# Editing an antibody against a bacterial antidote protein

An arginine stands out on a helical surface otherwise rich in glutamates, aspartates and tyrosines. That surface belongs to our target, a bacterial addiction module antidote protein, and the binder facing it is an antibody Fv. All structures and binding effects described here are computed predictions, and none comes from an experiment.

Target sequence: MRKMKTLNEYEEGYFREHPEEIDEYIKVIFEEYAKDEDIGALLSSLRILSRVKGISSMAETVGMTRKGLQKSLSEQGNPKFSNVNSILHAMGYSLMPQKLDVHTV

Starting design: VH: QVQLVQSGAEVKKPGASVKVSCKGSGYKFSVFPVHWVRQAPGQRLEWIGEIHPKTGVPKYNQKFKGRVTLTVDISASTAYMELSSLRSEDTAVYYCARGRGLRIRGLAIWGQGTLVTVSS VL: DVVMTQSPLSLPVTPGEPASISCRSSQSLVDSDGNTYLNWYLQKPGQSPQLLIYGVSNRASGVPDRFSGSGSGTDFTLKISRVEAEDVGVYYCMQKRFLPLTFGQGTKVEIK

Backbone model:
């Protein structure tokens, strides 16, 4: 009997087969976060991408345990800003402020 | 904002096929899978499958494999569900849905639903 | 497939009173990442389902704090601390750990 495949396994498999889509995906999840401030959606998305890039390598780069990294990026995580910044740097991104449009409510 | 708008109600005879459309707006359509779910009268919600727009690769609930075809037209920001060999028990409201951020949060944004009636 | 079982299936309530809906899964919804993949939806009369609670206990944006979720691996509860008229509809639990995604039977909440 074939073991049931989890939704997480499908998501990770997709990005492993299509790593060229990660850059656009990261841009889009931050754009949606800027609109709705849903931190759990953002963190869980970063967790999936961290698992795709290699959770052990990512954890080593940012100075966290494997378990600590995944917990920080859970839907209920509350990581320090420095940890989020380190994770993004390890993925090849930097955080930059963006000025709001003065005519936007 | 993010919105999914579906095609109108359909009335079909047994043995026919139906194709329901789902147009996404307010987001980058190519980034998010589109899910399909149905609800027959008095029955629970039932997941049909999903399709990733960029690759066009579907995943089906095995219950529907062989009768359902999911497709997308990225240029039109539209997903389609086609169900063939219709039976009276296929009478249901058919929904499309999208996750919020990464779709692992599940079906967060739903279309308005499309009633498909199969009259014998 | 993971079977989701809700109780009660019908829940008449008096406005201002609490309501409680249970959901049980045939398999653990805790994945290897430590997250629990259980959502609650509300389908108001004539409307599409709307996400109410995700990951057992997290309220979706715009959901009032009178809604709360709790539970463990296979046993989950949705509570409404004080039911209001706008809360009528059918409540569904859904598991998102495994494919196919599966829903409970629904609990119809109505004002008596």
């Amino acid at each position: 009997m074939r073991k049931m495949k989890t939704l997480n396994e499908y998501e990770e498999g997709y990005f492993r087969e299509h790593p060229e889509e990660i850059d656009e995906y990261i841009k889009v999840i931050f754009e949606e976060y800027a609109k709705d401030e849903d931190i759990g959606a953002l963190l869980s998305s970063l967790r999936i991408l961290s698992r795709v890039k290699g959770i052990s390598s990512m954890a080593e780069t940012v100075g966290m345990t494997r378990k600590g990294l995944q917990k920080s990026l859970s839907e209920q995580g509350n990581p320090k800003f420095s940890n989020v910044n380190s994770i993004l740097h390890a993925m090849g991104y930097s955080l930059m402020p963006q000025k709001l449009d003065v005519h936007t409510v | 904002q993010v919105q999914l708008v579906q095609s109108g109600a359909e009335v079909k005879k047994p043995g026919a096929s139906v194709k329901v459309s789902c147009k996404g707006s307010g987001y980058k359509f190519s980034v998010f899978p589109v899910h399909w779910v149905r609800q027959a009268p008095g029955q629970r919600l039932e997941w049909i499958g999903e399709i990733h727009p960029k690759t066009g690769v579907p995943k089906y609930n095995q219950k529907f494999k062989g009768r359902v075809t999911l497709t997308v037209d990225i240029s039109a920001s539209t997903a389609y569900m086609e169900l063939s060999s219709l039976r009276s028990e296929d009478t249901a409201v058919y929904y499309c849905a999208r996750g919020r951020g990464l779709r692992i949060r599940g079906l967060a944004i739903w279309g308005q639903g499309t009633l498909v009636t199969v009259s014998s | 497939d993971v079977v989701m079982t809700q109780s009660p299936l019908s829940l008449p309530v008096t406005p201002g009173e609490p309501a409680s809906i249970s959901c049980r899964s045939s398999q653990s919804l805790v994945d290897s990442d430590g997250n629990t993949y259980l959502n609650w939806y509300l389908q108001k009369p004539g409307q599409s389902p709307q996400l109410l609670i995700y990951g057992v206990s997290n309220r979706a944006s715009g959901v009032p704090d009178r809604f709360s979720g709790s539970g463990s691996g296979t046993d989950f509860t949705l509570k409404i601390s004080r039911v209001e008229a706008e809360d009528v509809g059918v409540y569904y639990c859904m598991q998102k750990r495994f494919l196919p995604l599966t829903f409970g039977q629904g609990t119809k909440v109505e004002i008596k």

Binder residues carry the label VH or VL, and unlabelled residues belong to the target. Numbering runs sequentially along each chain rather than following an antibody scheme. Each mutant is made from, and compared with, the parent, meaning the best design so far.

## 1. VL p.Arg97Tyr/p.Phe98Tyr

Two tyrosines in CDR-L3 leave the ranking about the same, and the parent stays. VL Tyr97 keeps the backbone hydrogen bond to Leu7, which needs no particular side chain, and adds packing against Thr6. VL Tyr98 covers Met4 and Thr6 as the phenylalanine does. Next door, VL Leu99 loses its backbone bond to Lys5, so gains and losses may cancel.

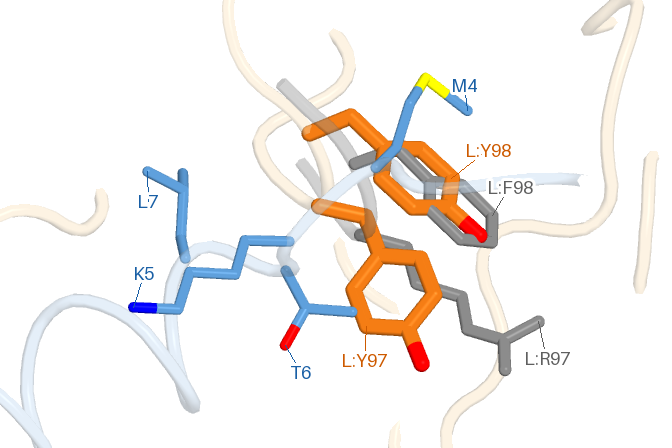
VL p.Arg97Tyr/p.Phe98Tyr beside Met4, Thr6 and Leu7, with old side chains gray, new ones orange and target residues blue. Here and below, any dashes link polar atoms that lie close in one sampled model; only those that persist from model to model count as bonds in the text.

## 2. VH p.Phe32Arg/p.Lys54Trp

This mutant ranks far lower and is dropped. In the parent, VH Phe32 lies against Val28 and Glu32, while VH Lys54 touches Glu21 and forms a salt bridge with Glu24. The mutant cannot be placed reliably on the target, so its contacts are unknown. Losing aromatic packing or trading a charge pair for a bulky ring could each be costly, but their effects cannot be separated.

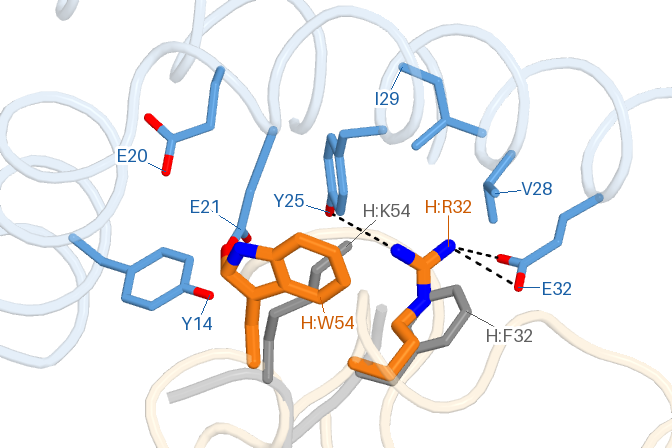
VH p.Phe32Arg/p.Lys54Trp, shown with Glu21, Tyr25, Val28 and Glu32.

## 3. VH p.Ile104Met

Methionine at this CDR-H3 position is predicted to impair binding, so isoleucine remains. Both side chains rest against Ser44, but the mutant lacks the backbone bond between VL Leu99 and Lys5. A flexible chain may support the loop less well than a branched one, although the local contacts do not explain the drop.

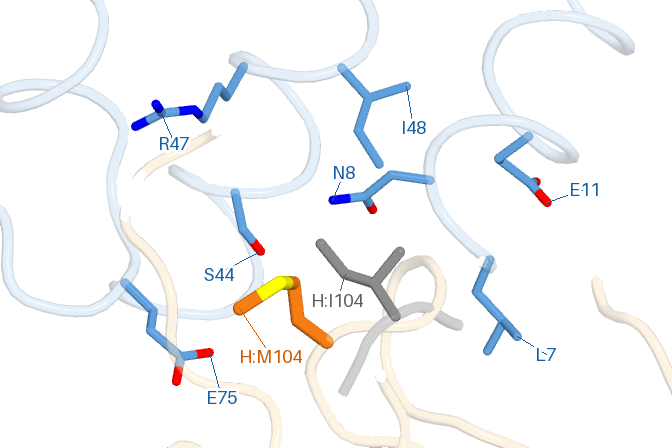
VH p.Ile104Met among Ser44, Arg47, Ile48 and Glu75.

## 4. VH p.His52Tyr/p.Arg105Lys

The pair ranks level with the parent and is not kept. VH Tyr52 reaches Tyr10 as well as Tyr14, which the histidine already touches. VH Lys105 preserves the salt bridge to Asp38 but gives up the arginine's packing against Asp38 and Ala41. Wider aromatic contact in one place may offset thinner contact in another.

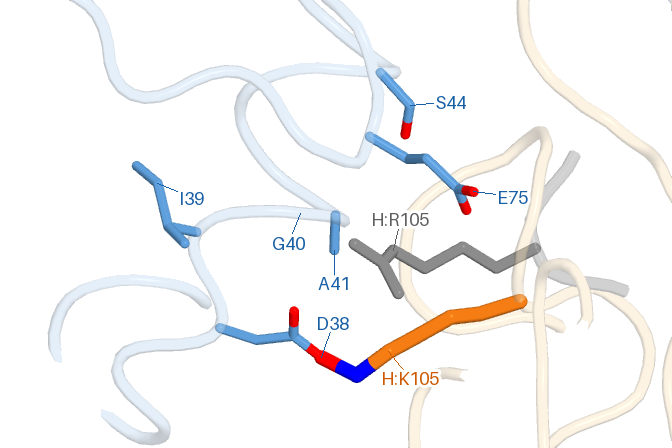
VH p.Arg105Lys near Asp38, Ala41 and Glu75.

## 5. VH p.Leu102Pro

Predicted binding hardly changes with proline in CDR-H3, and the parent stands. VH Leu102 nestles among Glu11, Tyr25, Ser45 and Ile48, and its backbone hydrogen-bonds to Tyr25 and Ser45. Proline, which has no backbone NH to donate, makes neither bond and sits against Tyr25 and Ile29. The contacts leave it unclear why these losses cost so little.

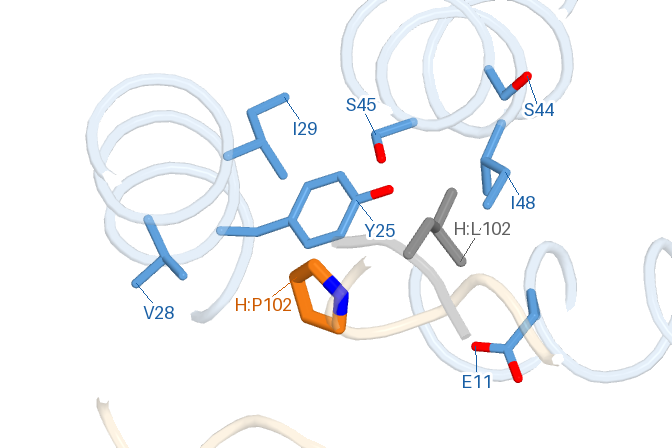
VH p.Leu102Pro with Tyr25, Ile29, Ser45 and Ile48.

## 6. VH p.Tyr27Asn

This CDR-H1 edit makes no clear difference to the ranking and is left behind. VH Tyr27 only grazes Glu32, and the asparagine has no consistent partner on the target. Elsewhere, contact with Tyr14 and Tyr25 grows while VH Leu102 loses its bond to Ser45. The ring probably contributes little directly to the interface.

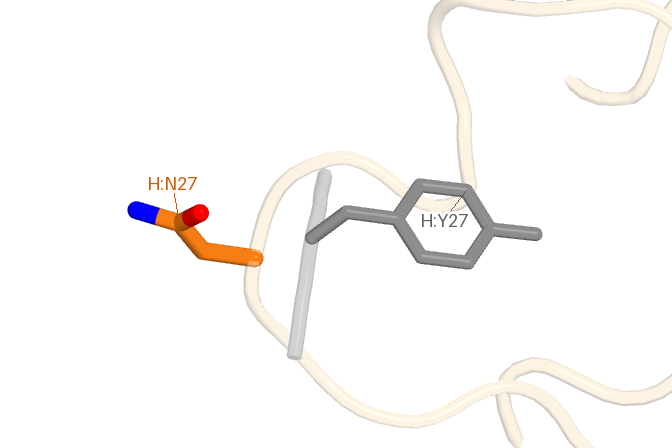
VH p.Tyr27Asn, with the old binder overlaid on the new pose and no target residue near enough to draw.

## 7. VL p.Leu99Asp

With aspartate here, the mutant ranks about where the parent does, and leucine is retained. VL Leu99 packs against Leu7 and Tyr10 and pairs its backbone with that of Lys5. The aspartate merely brushes Met4, Lys5 and Leu7. A carboxylate is a poor substitute for hydrophobic packing, but VL Leu101 now meets Leu7 and VH Arg105 gains a salt bridge to Glu75, which may compensate.

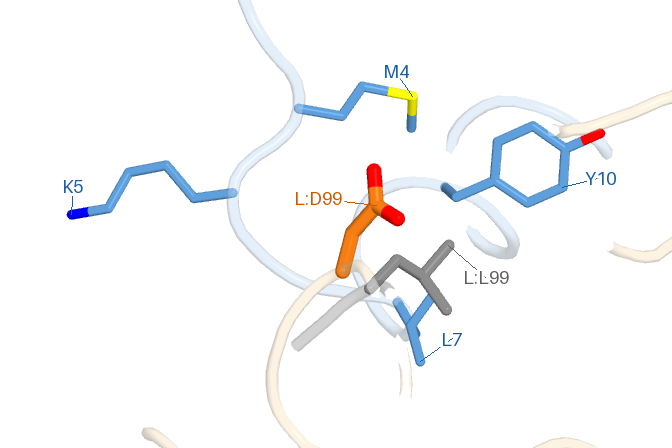
VL p.Leu99Asp next to Met4, Lys5, Leu7 and Tyr10.

## 8. VH p.Lys28Asn/VL p.Tyr37His

Together these edits rank lower, and both are discarded. VH Asn28 exchanges the lysine's packing against Val28 for a hydrogen bond to Glu24, while VH Lys54 loses its salt bridge to that glutamate. VL His37, shorter than tyrosine, no longer hydrogen-bonds to Asn8. Either disturbance to the polar contacts could account for the decline.

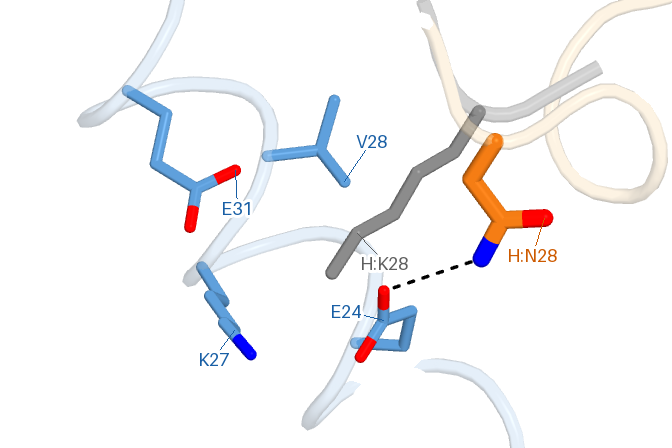
VH p.Lys28Asn alongside Glu24, Lys27 and Val28.

## 9. VH p.Thr55Ser

Serine in CDR-H2 is predicted to improve binding, and this mutant becomes the parent. VH Thr55 leans on Tyr14 and His18, whereas the serine both packs against Tyr14 and hydrogen-bonds to it. Removing the methyl group may let the hydroxyl settle more comfortably, although threonine makes this bond in mutants 4 and 6 without a gain in rank. Distant changes may also matter: VH Arg103 gains a hydrogen bond to Asn8, and VL Leu99 reaches Thr6.

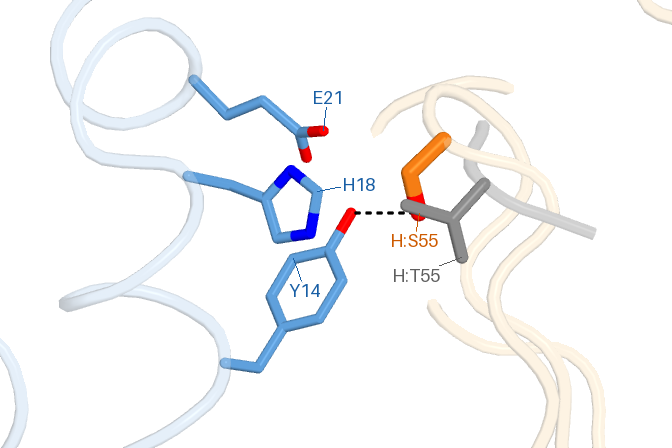
VH p.Thr55Ser with Tyr14, His18 and Glu21.

## 10. VH p.Ile104Arg/VL p.Phe98Leu

The combination ranks lower than the new parent and goes no further. VH Ile104 now lies against Glu75, and arginine keeps that contact while adding a salt bridge. VL Leu98 still touches Met4 and Thr6, though without an aromatic face, and VH Glu50 loses contact with Tyr10. Neither edit can be blamed alone, but an added charge pair evidently does not guarantee a higher rank.

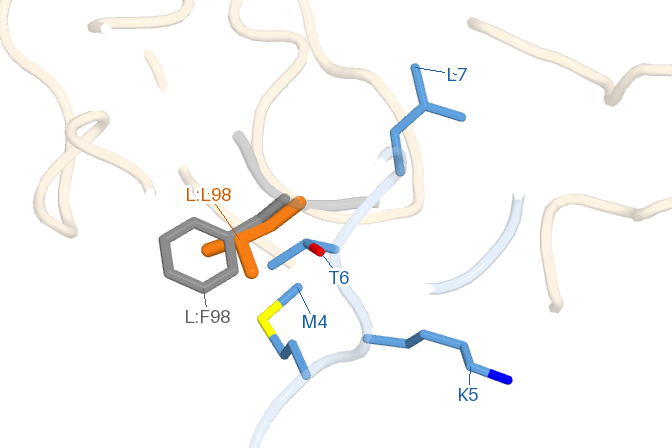
VL p.Phe98Leu beside Met4, Lys5, Thr6 and Leu7.

## 11. VH p.Ser30Asp/p.Ile104Tyr

No real change in binding is predicted, so the parent carries on. VH Tyr104 extends the isoleucine's contact with Glu75 across Gly40, Ala41 and Ser44, small residues that leave room for a ring. Meanwhile VH Asp30 puts a negative charge near Glu24, which the serine scarcely reaches. Repulsion might cancel a packing benefit, but neither edit is tested alone.

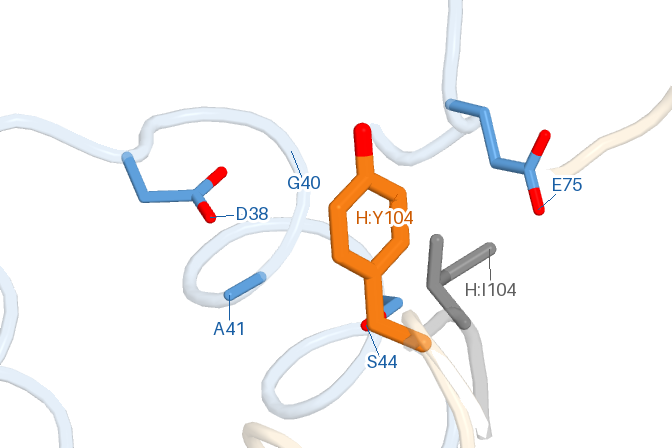
VH p.Ile104Tyr near Gly40, Ala41, Ser44 and Glu75.

## 12. VH p.Phe32Tyr/p.Arg100Lys

These edits rank on a par with the parent and are not adopted. VH Tyr32 retains the ring's packing against Val28 and Glu32 and adds a hydrogen bond to the latter. VH Lys100 forms salt bridges to Asp36 and Asp38, just as the arginine does. Preserving both the ring and the positive charge probably explains the tolerance.

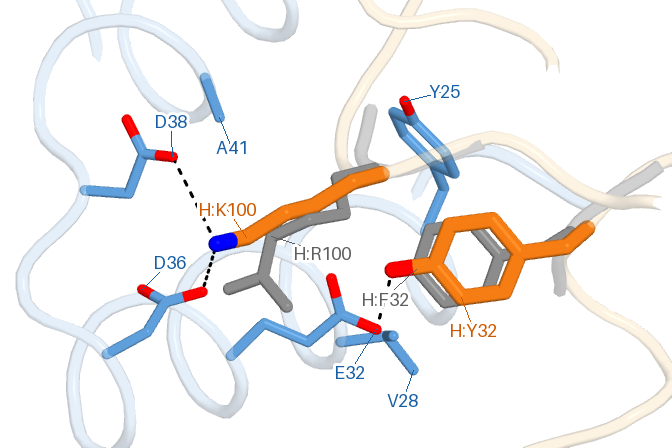
VH p.Phe32Tyr/p.Arg100Lys with Val28, Glu32, Asp36 and Asp38.

## 13. VH p.Arg103Gly/VL p.Phe98Tyr

This mutant ranks higher, and both edits pass into the next parent. VH Arg103 hydrogen-bonds to Asn8 and packs against Asn8, Arg47 and Ile48, but its charge sits close to Arg47 and Arg51. Glycine removes that charge and only skims the surface. VL Tyr98 keeps the contacts with Met4 and Thr6, and VH Arg100 gains a salt bridge to Glu32.

Relief of repulsion is a plausible reason, especially as VL Tyr98 also appears in the neutral mutant 1. It has a companion edit there too, however, so the credit stays with the pair.

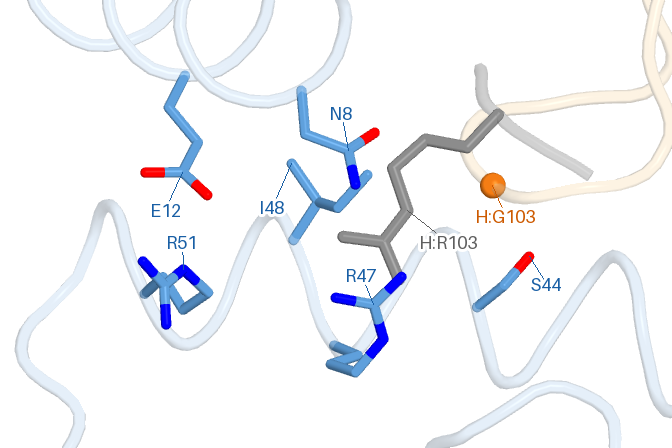
VH p.Arg103Gly facing Asn8, Arg47, Ile48 and Arg51.

## 14. VH p.Val57Arg

The ranking holds steady with arginine in CDR-H2, and valine stays. Both residues pack against Tyr14, but the arginine also hydrogen-bonds to Tyr10 and forms a salt bridge with Glu17. Such bonds may only just repay the cost of ordering a long side chain and stripping away its water.

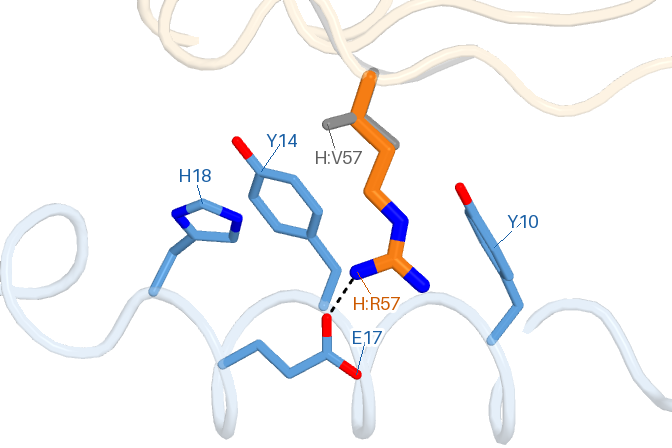
VH p.Val57Arg among Tyr10, Tyr14, Glu17 and His18.

## 15. VH p.Gly101Ser

Predicted binding is much the same, and the edit is not carried forward. VH Gly101 lightly touches Tyr25 and Ser45, whereas serine presses against Glu11 and Phe15. Other CDR-H3 contacts shift too: VH Arg100 gains Ile29 but loses its salt bridge to Asp36, and VH Arg105 loses its bridge to Glu75. The loop seems to exchange one set of contacts for a comparable one.

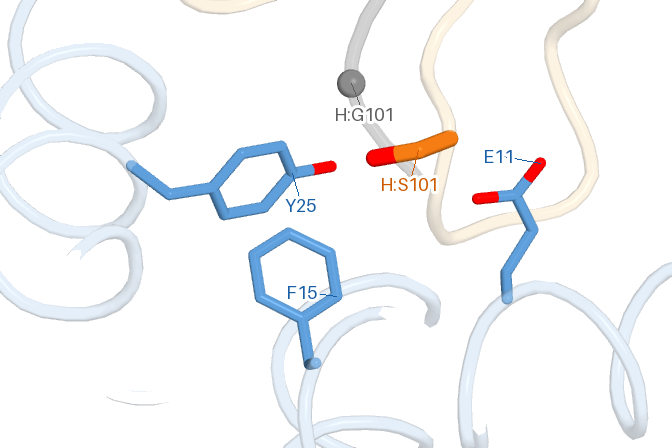
VH p.Gly101Ser with Glu11, Phe15 and Tyr25, the old binder overlaid on the new pose.

## 16. VL p.Asn58Leu

Leucine in CDR-L2 roughly ties with the parent, which is retained. VL Asn58 makes glancing contact with Gln76, and the leucine packs against it. A polar loop residue probably offers little reward for a hydrophobic partner.

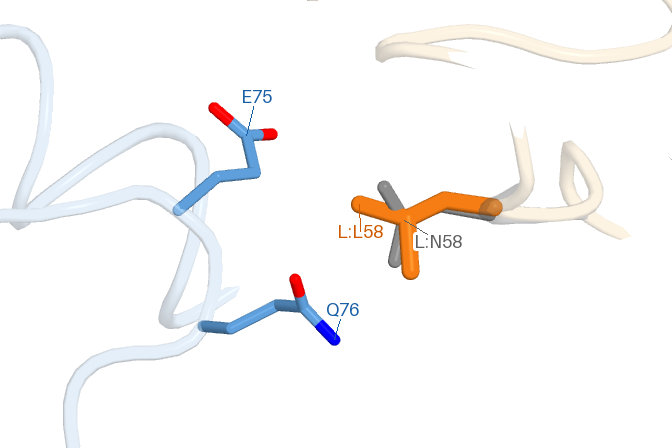
VL p.Asn58Leu next to Glu75 and Gln76.

## What the target asks of a binder

The best design is mutant 13, which carries VH p.Thr55Ser/p.Arg103Gly and VL p.Phe98Tyr. It ranks far higher than the starting design, and its interface is predicted with moderate confidence.

Final design: VH: QVQLVQSGAEVKKPGASVKVSCKGSGYKFSVFPVHWVRQAPGQRLEWIGEIHPKSGVPKYNQKFKGRVTLTVDISASTAYMELSSLRSEDTAVYYCARGRGLGIRGLAIWGQGTLVTVSS VL: DVVMTQSPLSLPVTPGEPASISCRSSQSLVDSDGNTYLNWYLQKPGQSPQLLIYGVSNRASGVPDRFSGSGSGTDFTLKISRVEAEDVGVYYCMQKRYLPLTFGQGTKVEIK

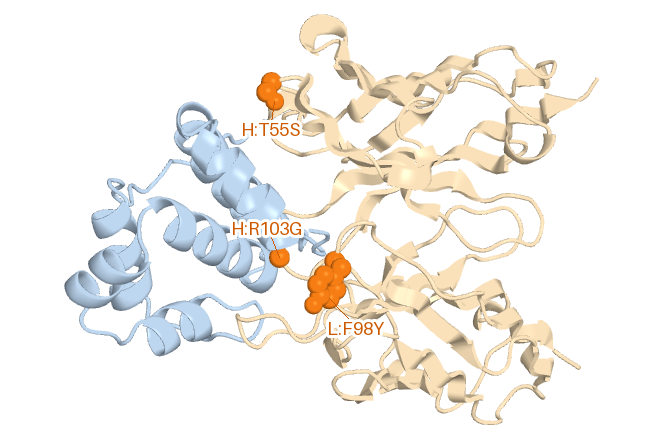
The final complex, with the target pale blue, the binder pale orange and side chains that differ from the start as orange spheres.

The predictions favor charge matched to each patch of the target. VH Lys28 and VH Lys54 meet Glu24, while VH Arg98, VH Arg100 and VH Arg105 together cover Glu32, Asp36, Asp38 and Glu75. Lysine appears tolerable at VH 100 and VH 105. Around Arg47 the preference reverses: VL Asp33 supplies a negative charge, and the best design has glycine in place of arginine at VH 103.

For packing, the favored design places a ring at VH 32 against Val28, another at VL 98 against Met4 and Thr6, and a small hydroxyl side chain at VH 55 beside Tyr14. VL Tyr37 hydrogen-bonds to Asn8 and Arg47, and the CDR-L3 backbone pairs with Lys5 and Leu7. VH Leu102 and VL Leu99 pack broadly, yet each tolerates the one replacement tried.

The predictions argue against methionine at VH 104, and against three pairings: arginine at VH 32 with tryptophan at VH 54, asparagine at VH 28 with histidine at VL 37, and arginine at VH 104 with leucine at VL 98. Simply adding contacts at VH 57 or VL 58 brings no predicted gain, whereas both mutants that rank higher include a change to a smaller side chain.